This site on the LexA repressor of Anaeromyxobacter dehalogenans mixes hydrophobic strand residues with loops rich in charged and polar groups. A binder has to cover the greasy surface while finding partners for the polar groups it takes away from water. The candidate here is a 75-residue minibinder. All structures and effects come from computed predictions of the interface, with nothing measured.

Target sequence: MEGLTDRQLEVLRFIASQIEDHGYPPTIREIGEALDIRSTNGVNDHLKALERKGYLSRDPVKSRALIPTSAAREALGGGETGSNVVPLVRGPARPGSRMIEIPIVGRVAAGMPILAQERVEDTVQVDAFLLGTNKKVYGLRVQGDSMIGDGILPGDYVFVKKQLNADDGEIVVAMIDDEATVKRVYFEGDRVRFQPSNPRMAPIYVRHSDFRSTMILGVVVGVYRKLT

Starting binder: QPLPDPSKITILNARTKETAEKYAKIIKDYFKEEHEDYKEEYGDKVKPVKVKIKIPVNEPGAKPVEVEVDVPVLQ

Folding the sequences together gives this model.
Amino acid sequence: MEGLTDRQLEVLRFIASQIEDHGYPPTIREIGEALDIRSTNGVNDHLKALERKGYLSRDPVKSRALIPTSAAREALGGGETGSNVVPLVRGPARPGSRMIEIPIVGRVAAGMPILAQERVEDTVQVDAFLLGTNKKVYGLRVQGDSMIGDGILPGDYVFVKKQLNADDGEIVVAMIDDEATVKRVYFEGDRVRFQPSNPRMAPIYVRHSDFRSTMILGVVVGVYRKLT
Amino acid sequence: QPLPDPSKITILNARTKETAEKYAKIIKDYFKEEHEDYKEEYGDKVKPVKVKIKIPVNEPGAKPVEVEVDVPVLQ
């Protein structure tokens, strides 16, 4: 009826089962491994065919949002296929489904890489919906009061998307003289301004000619505070 | 999602060669991860472009530390 090949049906069934089991679709690599398809071109050709035939939908904003359509549900349930899943209900699939494991990096000593695995003190799991990103994220404990005007207080945790660039006005984690700091960043020609959000604190200006070691390490995407 | 652009990496200075080498490792790991992520998402539409990034070392007479990365490009 819908013109699926046996292989395409296997791909569709695998995607649907992965969403049912984990709450998100598999990657191209996972599809290839599960179905013994050695070429990413081969996997992509199957996905394009399934999308063209109306069995998959793809969110152009979210790269992992391969969503079986109602036509897929009918094709998979039209025989003795697996359960007629209600995959959009996330209640009992909460463990491991949209959860992102976030390493919490402790205080960074001078000269040590903030992103190194050996500096991880703990991990937490946070729903990807709350973070708004599927990119790799780490947590950093806030010290000092330079960002209180933006509601980031000492003792808060900031969730940081690994990213070595930023746009004007973003809140970044930057390494300045081997110390991690949280500031808003502004690019002003031959200098960069790291702006505290605190009326009693002056900005930090850095030029290429300065002796300060400086690198942007990530962009803050969330704040967590335990209220006690 | 914007493609990673090595010209937009914000490294302003590295005071020592040791610091520049640490930054080089971070950059190399970052582009390796970005290339893997783009390959997973877009498959063979992703082509690697080799780019050399120079990290200046702010010591008298020091040469920049160079790192070569594979920048993912969509075709």

## N13K+R15K

Binder loop residue N13 hydrogen-bonds to the target backbone at R207, D210, R212 and T214, and binder R15 forms a salt bridge with target D177. The mutant's engagement with the target is expected to remain steady, so the starting design stays. In a shifted pose, K13 bonds to target R212 and S213, while K15 touches D177 without the bridge. The new backbone bonds may offset the losses.

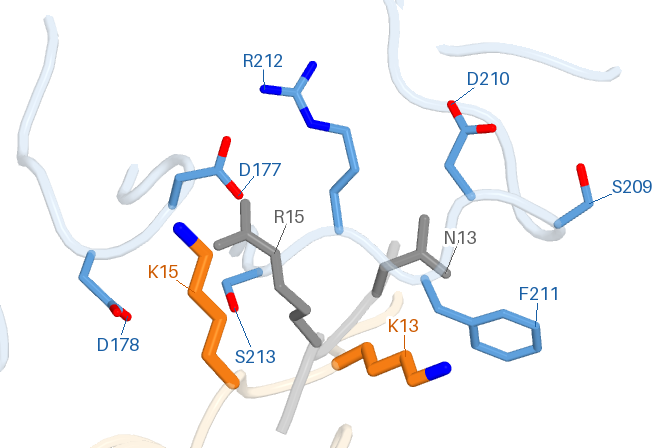
N13K+R15K, with old side chains gray, new ones orange, and target residues including D177, R212 and S213 blue. In every panel, a dashed line is a polar contact in that particular model; the description keeps to bonds found in a majority of the models.

## I11L+T19E+D29E

Binder loop residue I11 rests on target M215. In the binder's helix, T19 grazes target D178 and S213, and D29 has no steady partner. As modelled, this mutant seems to bind about as strongly as the start and is not kept. The pose moves, bringing L11 to target F187, V192 and H208. E19 bonds to S213 but sits near the like-charged D178, which may cancel the gain.

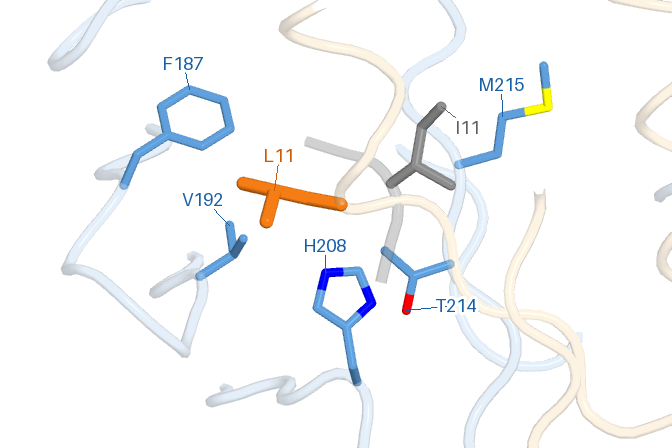
I11L beside target F187, V192, H208 and M215.

## I26L+E33Q+Y42K

Along the binder's helix, I26 lies against target M215, E33 brushes target K136 and K162, and Y42 makes no lasting contact. According to the prediction, the mutant binds worse than the start, and it is dropped. L26 keeps M215 and adds target L115, while Q33 rests on K136. These contacts do not explain the decline.

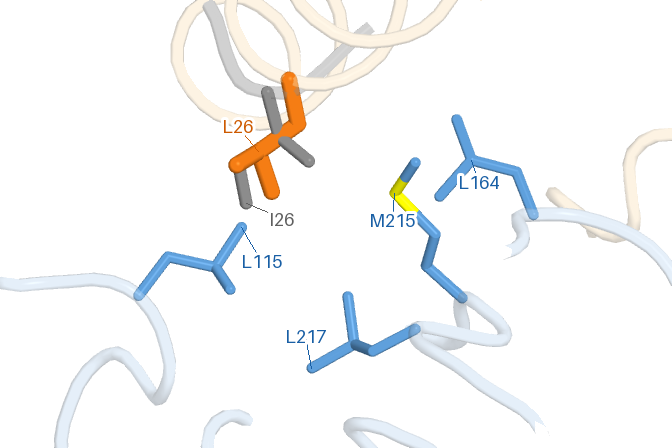
I26L among target L115, L164, M215 and L217.

## K8L+T10L+E41S+G43Y

Binder K8 touches target N165, and binder T10 pairs its backbone with target L164 and I216 while contacting F187. Binder E41 bonds to target S63, and G43 has no steady partner. The mutant's predicted affinity is lower than the start's, so the edits are discarded. No reliable pose emerges, leaving no contacts to explain the loss.

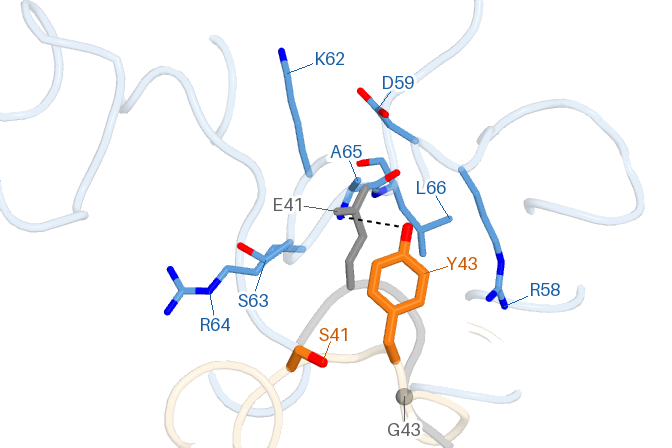
G43Y+E41S with target R58, S63 and R64.

## T10L+E41Y+D44T

Binder T10 again starts paired with target L164 and I216, and E41 bonded to target S63, while binder loop residue D44 is free. Engagement is predicted to remain steady, and the start is retained. L10 nestles against target V192, F194, T214 and I216, Y41 meets target R58 and R64, and T44 bonds to target T40 and N41. Lost backbone pairing at binder positions 10 and 12 may balance these additions.

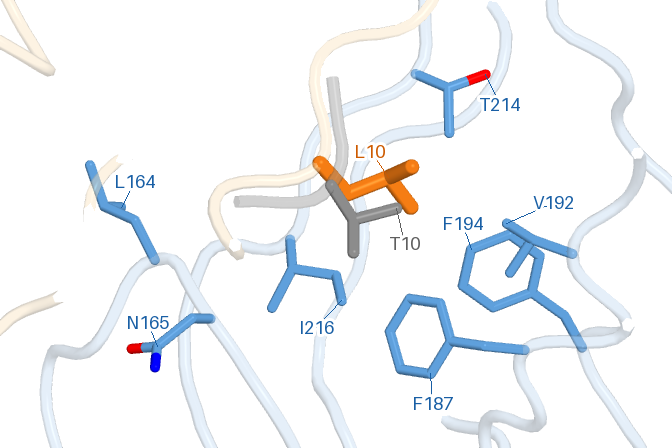
T10L near target L164, V192, F194 and I216.

## I11V+N13H+R15Y

In the binder's loop, I11 covers target M215, N13 bonds to the target backbone around R212, and R15 pairs with target D177. In the prediction, the mutant appears to bind about as strongly as the start, and it is set aside. The binder repositions, with V11 against target F187, V192 and F194, H13 bonded to target T81, and Y15 on target F211. The extra packing may compensate for the missing salt bridge.

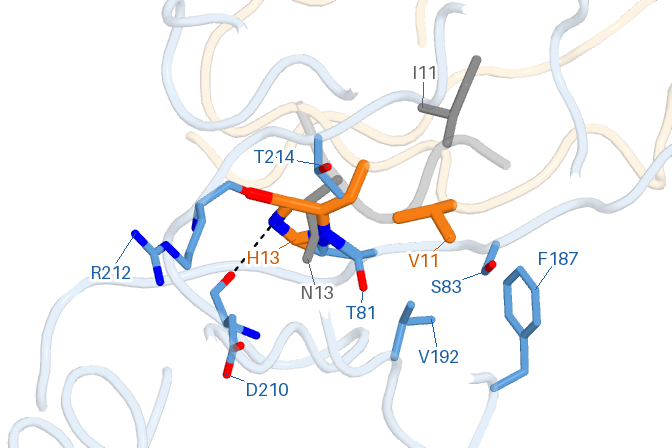
N13H+I11V with target T81, F187, V192 and R212, the old binder overlaid on the new pose.

## P4F+I11L+N58L

Of these binder loop residues, P4 has no steady contact, I11 touches target M215, and N58 bonds to the backbone of target D210. The prediction has this mutant binding better than the start, making it the best design so far. The pose shifts, and L11 settles among target F187, V192, F194 and I216 and pairs its backbone with M215. F4 reaches target N165, and L58 meets target F211. Added hydrophobic burial is a plausible cause, but no single edit can take credit, and I11L brings no gain in its earlier combination.

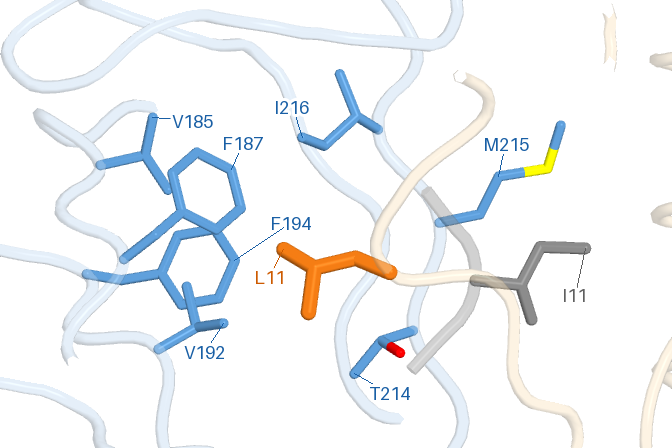
I11L among target F187, V192, F194 and I216.

## T10E+L12K+T19E+H35K

Binder T10 now only skims the target around L164 and F187, and L12 rests on target M215. In the binder's helix, T19 grazes target D178 and S213, and H35 is free. Computed affinity is close to that of the best design so far, which stays. E10 touches F187, and K12 pairs its backbone with target T214. E19 again bonds to S213 near D178, where repulsion may offset any benefit.

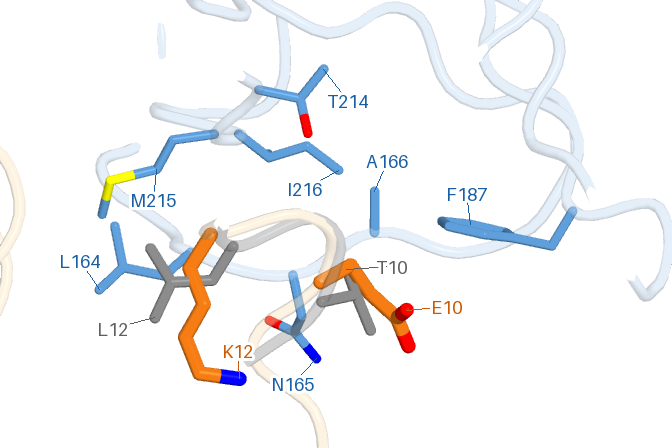
T10E+L12K beside target F187, T214 and M215.

## P2L+T10E+L12K+D44S

Binder T10 still skims the target and L12 lies on target M215, while binder loop residues P2 and D44 have no steady partners. Engagement is expected to intensify relative to the best design so far, and all four edits carry forward. K12 pairs its backbone with target T214, E10 only brushes target F187, and L2 and S44 remain free. Binder I26 gains target L164, though L11 loses backbone bonds. Since the previous mutant shares T10E+L12K, the accompanying edits seem to matter, perhaps through the absence of E19.

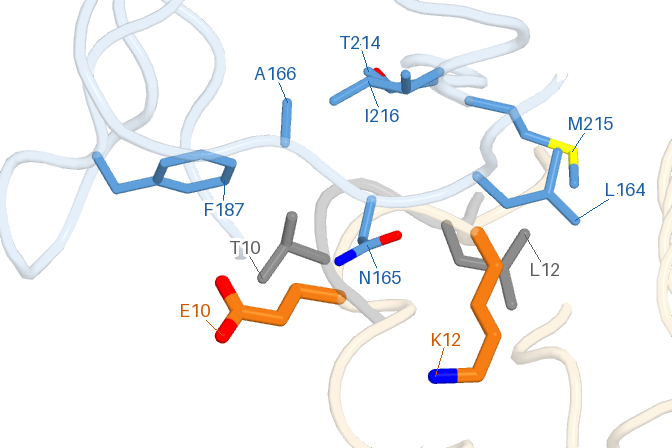
T10E+L12K with target L164, F187 and T214.

## K8T+E10M+K12N

Binder K8 contacts target N165, E10 brushes target F187, and K12 pairs with target T214. This mutant is predicted to bind far less strongly than the best design so far and is rejected. M10 lies against target F187, V192 and T214, N12 bonds to target M215, and T8 hardly reaches N165. Binder L11 loses F187 and V192, suggesting that methionine displaces its neighbor.

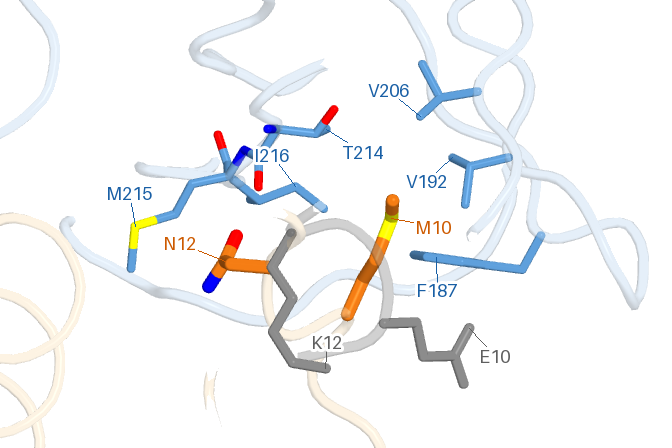
E10M+K12N near target F187, V192, T214 and M215.

## E10I+K12L+A14W

Binder E10 and A14 lightly touch target F187 and S213 respectively, and K12 pairs with target T214. According to the prediction, the mutant binds far worse than the best design so far, which stands. The mutant cannot be placed on the target with confidence. Added hydrophobic bulk may disturb the loop, but no contacts are available to support that idea.

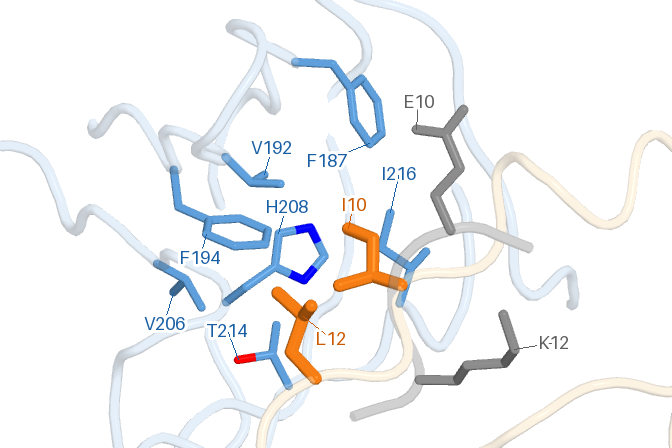
E10I+K12L with target F187, V192 and T214.

## N13W+T19L

Binder N13 pairs its backbone with target T214, and T19 grazes target D178 and S213. Affinity is computed to be higher than that of the best design so far, and both edits are kept. W13 lies against target R207, H208 and S213 and bonds to the backbone of R212, while L19 contacts target D177 and D178. In the shifted pose, binder E10 pairs its backbone with target L164 and I216. The indole offers a broad face and a hydrogen-bond donor, and leucine adds contact without negative charge, so either could contribute.

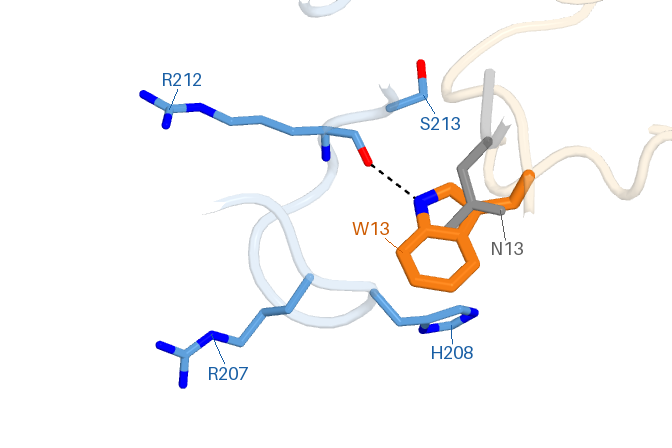
N13W beside target R207, H208, R212 and S213.

## R15Y+E41K+E59Y

Binder R15 forms a salt bridge with target D177, E41 touches target R64, and E59 skims target F211. Predicted engagement fades sharply relative to the best design so far, and the edits are dropped. Y15 keeps target F211 and R212 but loses D177, and neither K41 nor Y59 finds a steady partner. The pose moves, and binder E10 loses its pairing with target I216. The missing bridge may contribute, but R15Y is tolerated in an earlier combination, so context or the other edits probably matter.

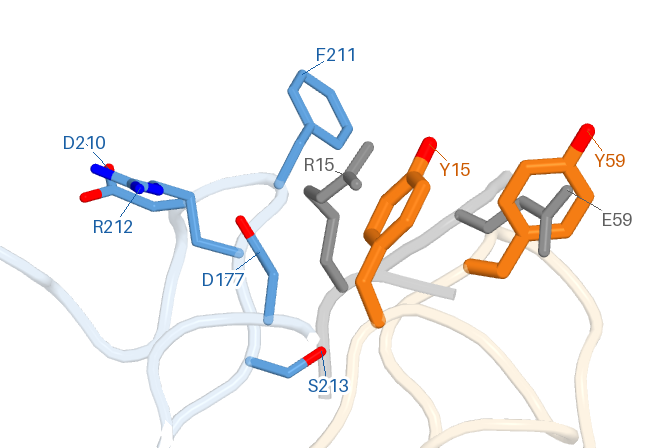
R15Y+E59Y near target D177, F211 and R212.

## E10F+E34Q+E41F

Binder E10 pairs with target L164 and I216, E34 forms a salt bridge with target K135, and E41 touches target R64. The mutant is predicted to bind less strongly than the best design so far and is not adopted. F10 keeps the pairing and adds target V192 and F194, Q34 holds K135 by a hydrogen bond, and F41 moves to target Q18 and H22. Binder W13 loses target R207, H208 and R212 as the pose changes, which together with the lost bridge may outweigh the new packing.

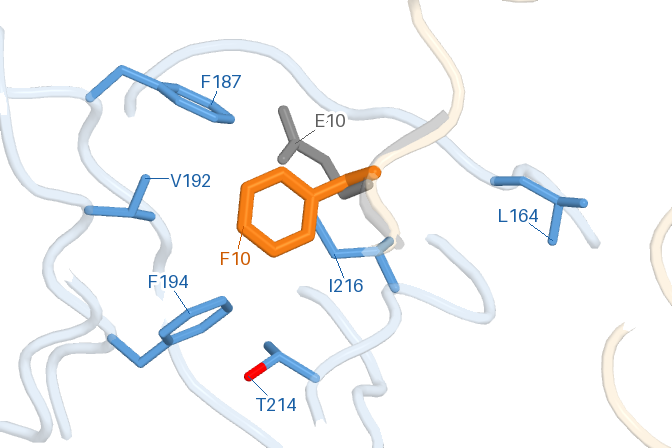
E10F with target F187, V192, F194 and I216, the old binder overlaid on the new pose.

## E10Y+S44G

Binder E10 pairs with target L164 and I216 and touches N165 and F187, while binder S44 is free. The prediction has the mutant binding far worse than the best design so far, so it is discarded. Y10 keeps the pairing and reaches target V192 and F194, but the pose shifts and binder W13 again loses target R207, H208 and R212. An aromatic ring here may conflict with the tryptophan's placement, and G44, though also free, could loosen its loop.

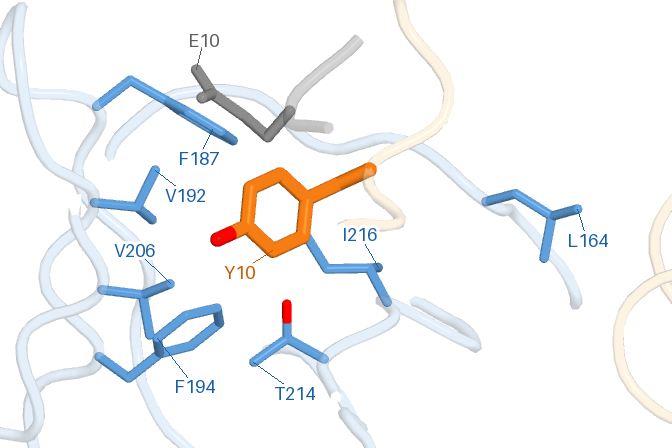
E10Y among target L164, V192, F194 and I216.

## What the target wants

The best design overall carries P2L+P4F+T10E+I11L+L12K+N13W+T19L+D44S+N58L. It is predicted to bind far better than the start, with moderate confidence in the modelled interface.

Final binder: QLLFDPSKIELKWARTKELAEKYAKIIKDYFKEEHEDYKEEYGSKVKPVKVKIKIPVLEPGAKPVEVEVDVPVLQ

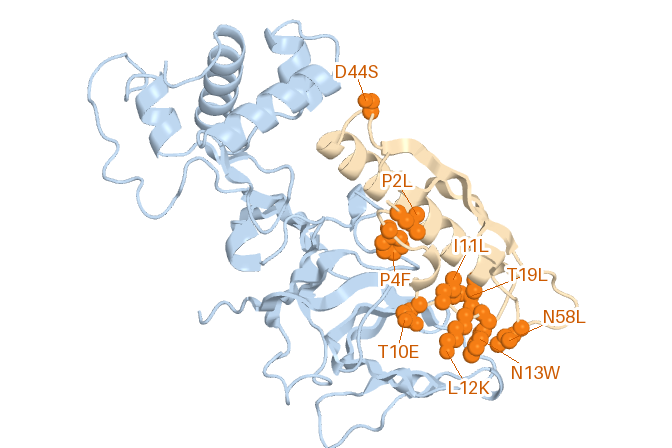
The final complex, with the target pale blue, the binder pale orange, and side chains that differ from the start as orange spheres.

The predictions favor a binder loop that pairs its backbone with target L164 and I216 through position 10, with glutamate there, leucine at 11 against target M215, and lysine at 12. They favor tryptophan at 13 against target R207 and H208 together with leucine at 19 beside target D177 and D178, and leucine at 58 near target F211. These preferences all emerge from combined edits.

The favored design also retains binder Y23, I26 and I27 as a hydrophobic face over target M215, and Y30 on target L164. Around them, binder R15, E33 and E34 form salt bridges with target D177, K162 and K135 respectively.

The main thing the predictions discourage is a large hydrophobic residue at binder position 10: no mutant with one improves, and where a pose is available, its new packing comes with lost contacts at nearby positions. They also give no support to glutamate at 19 near target D178, or to giving up the salt bridges at 15 and 34.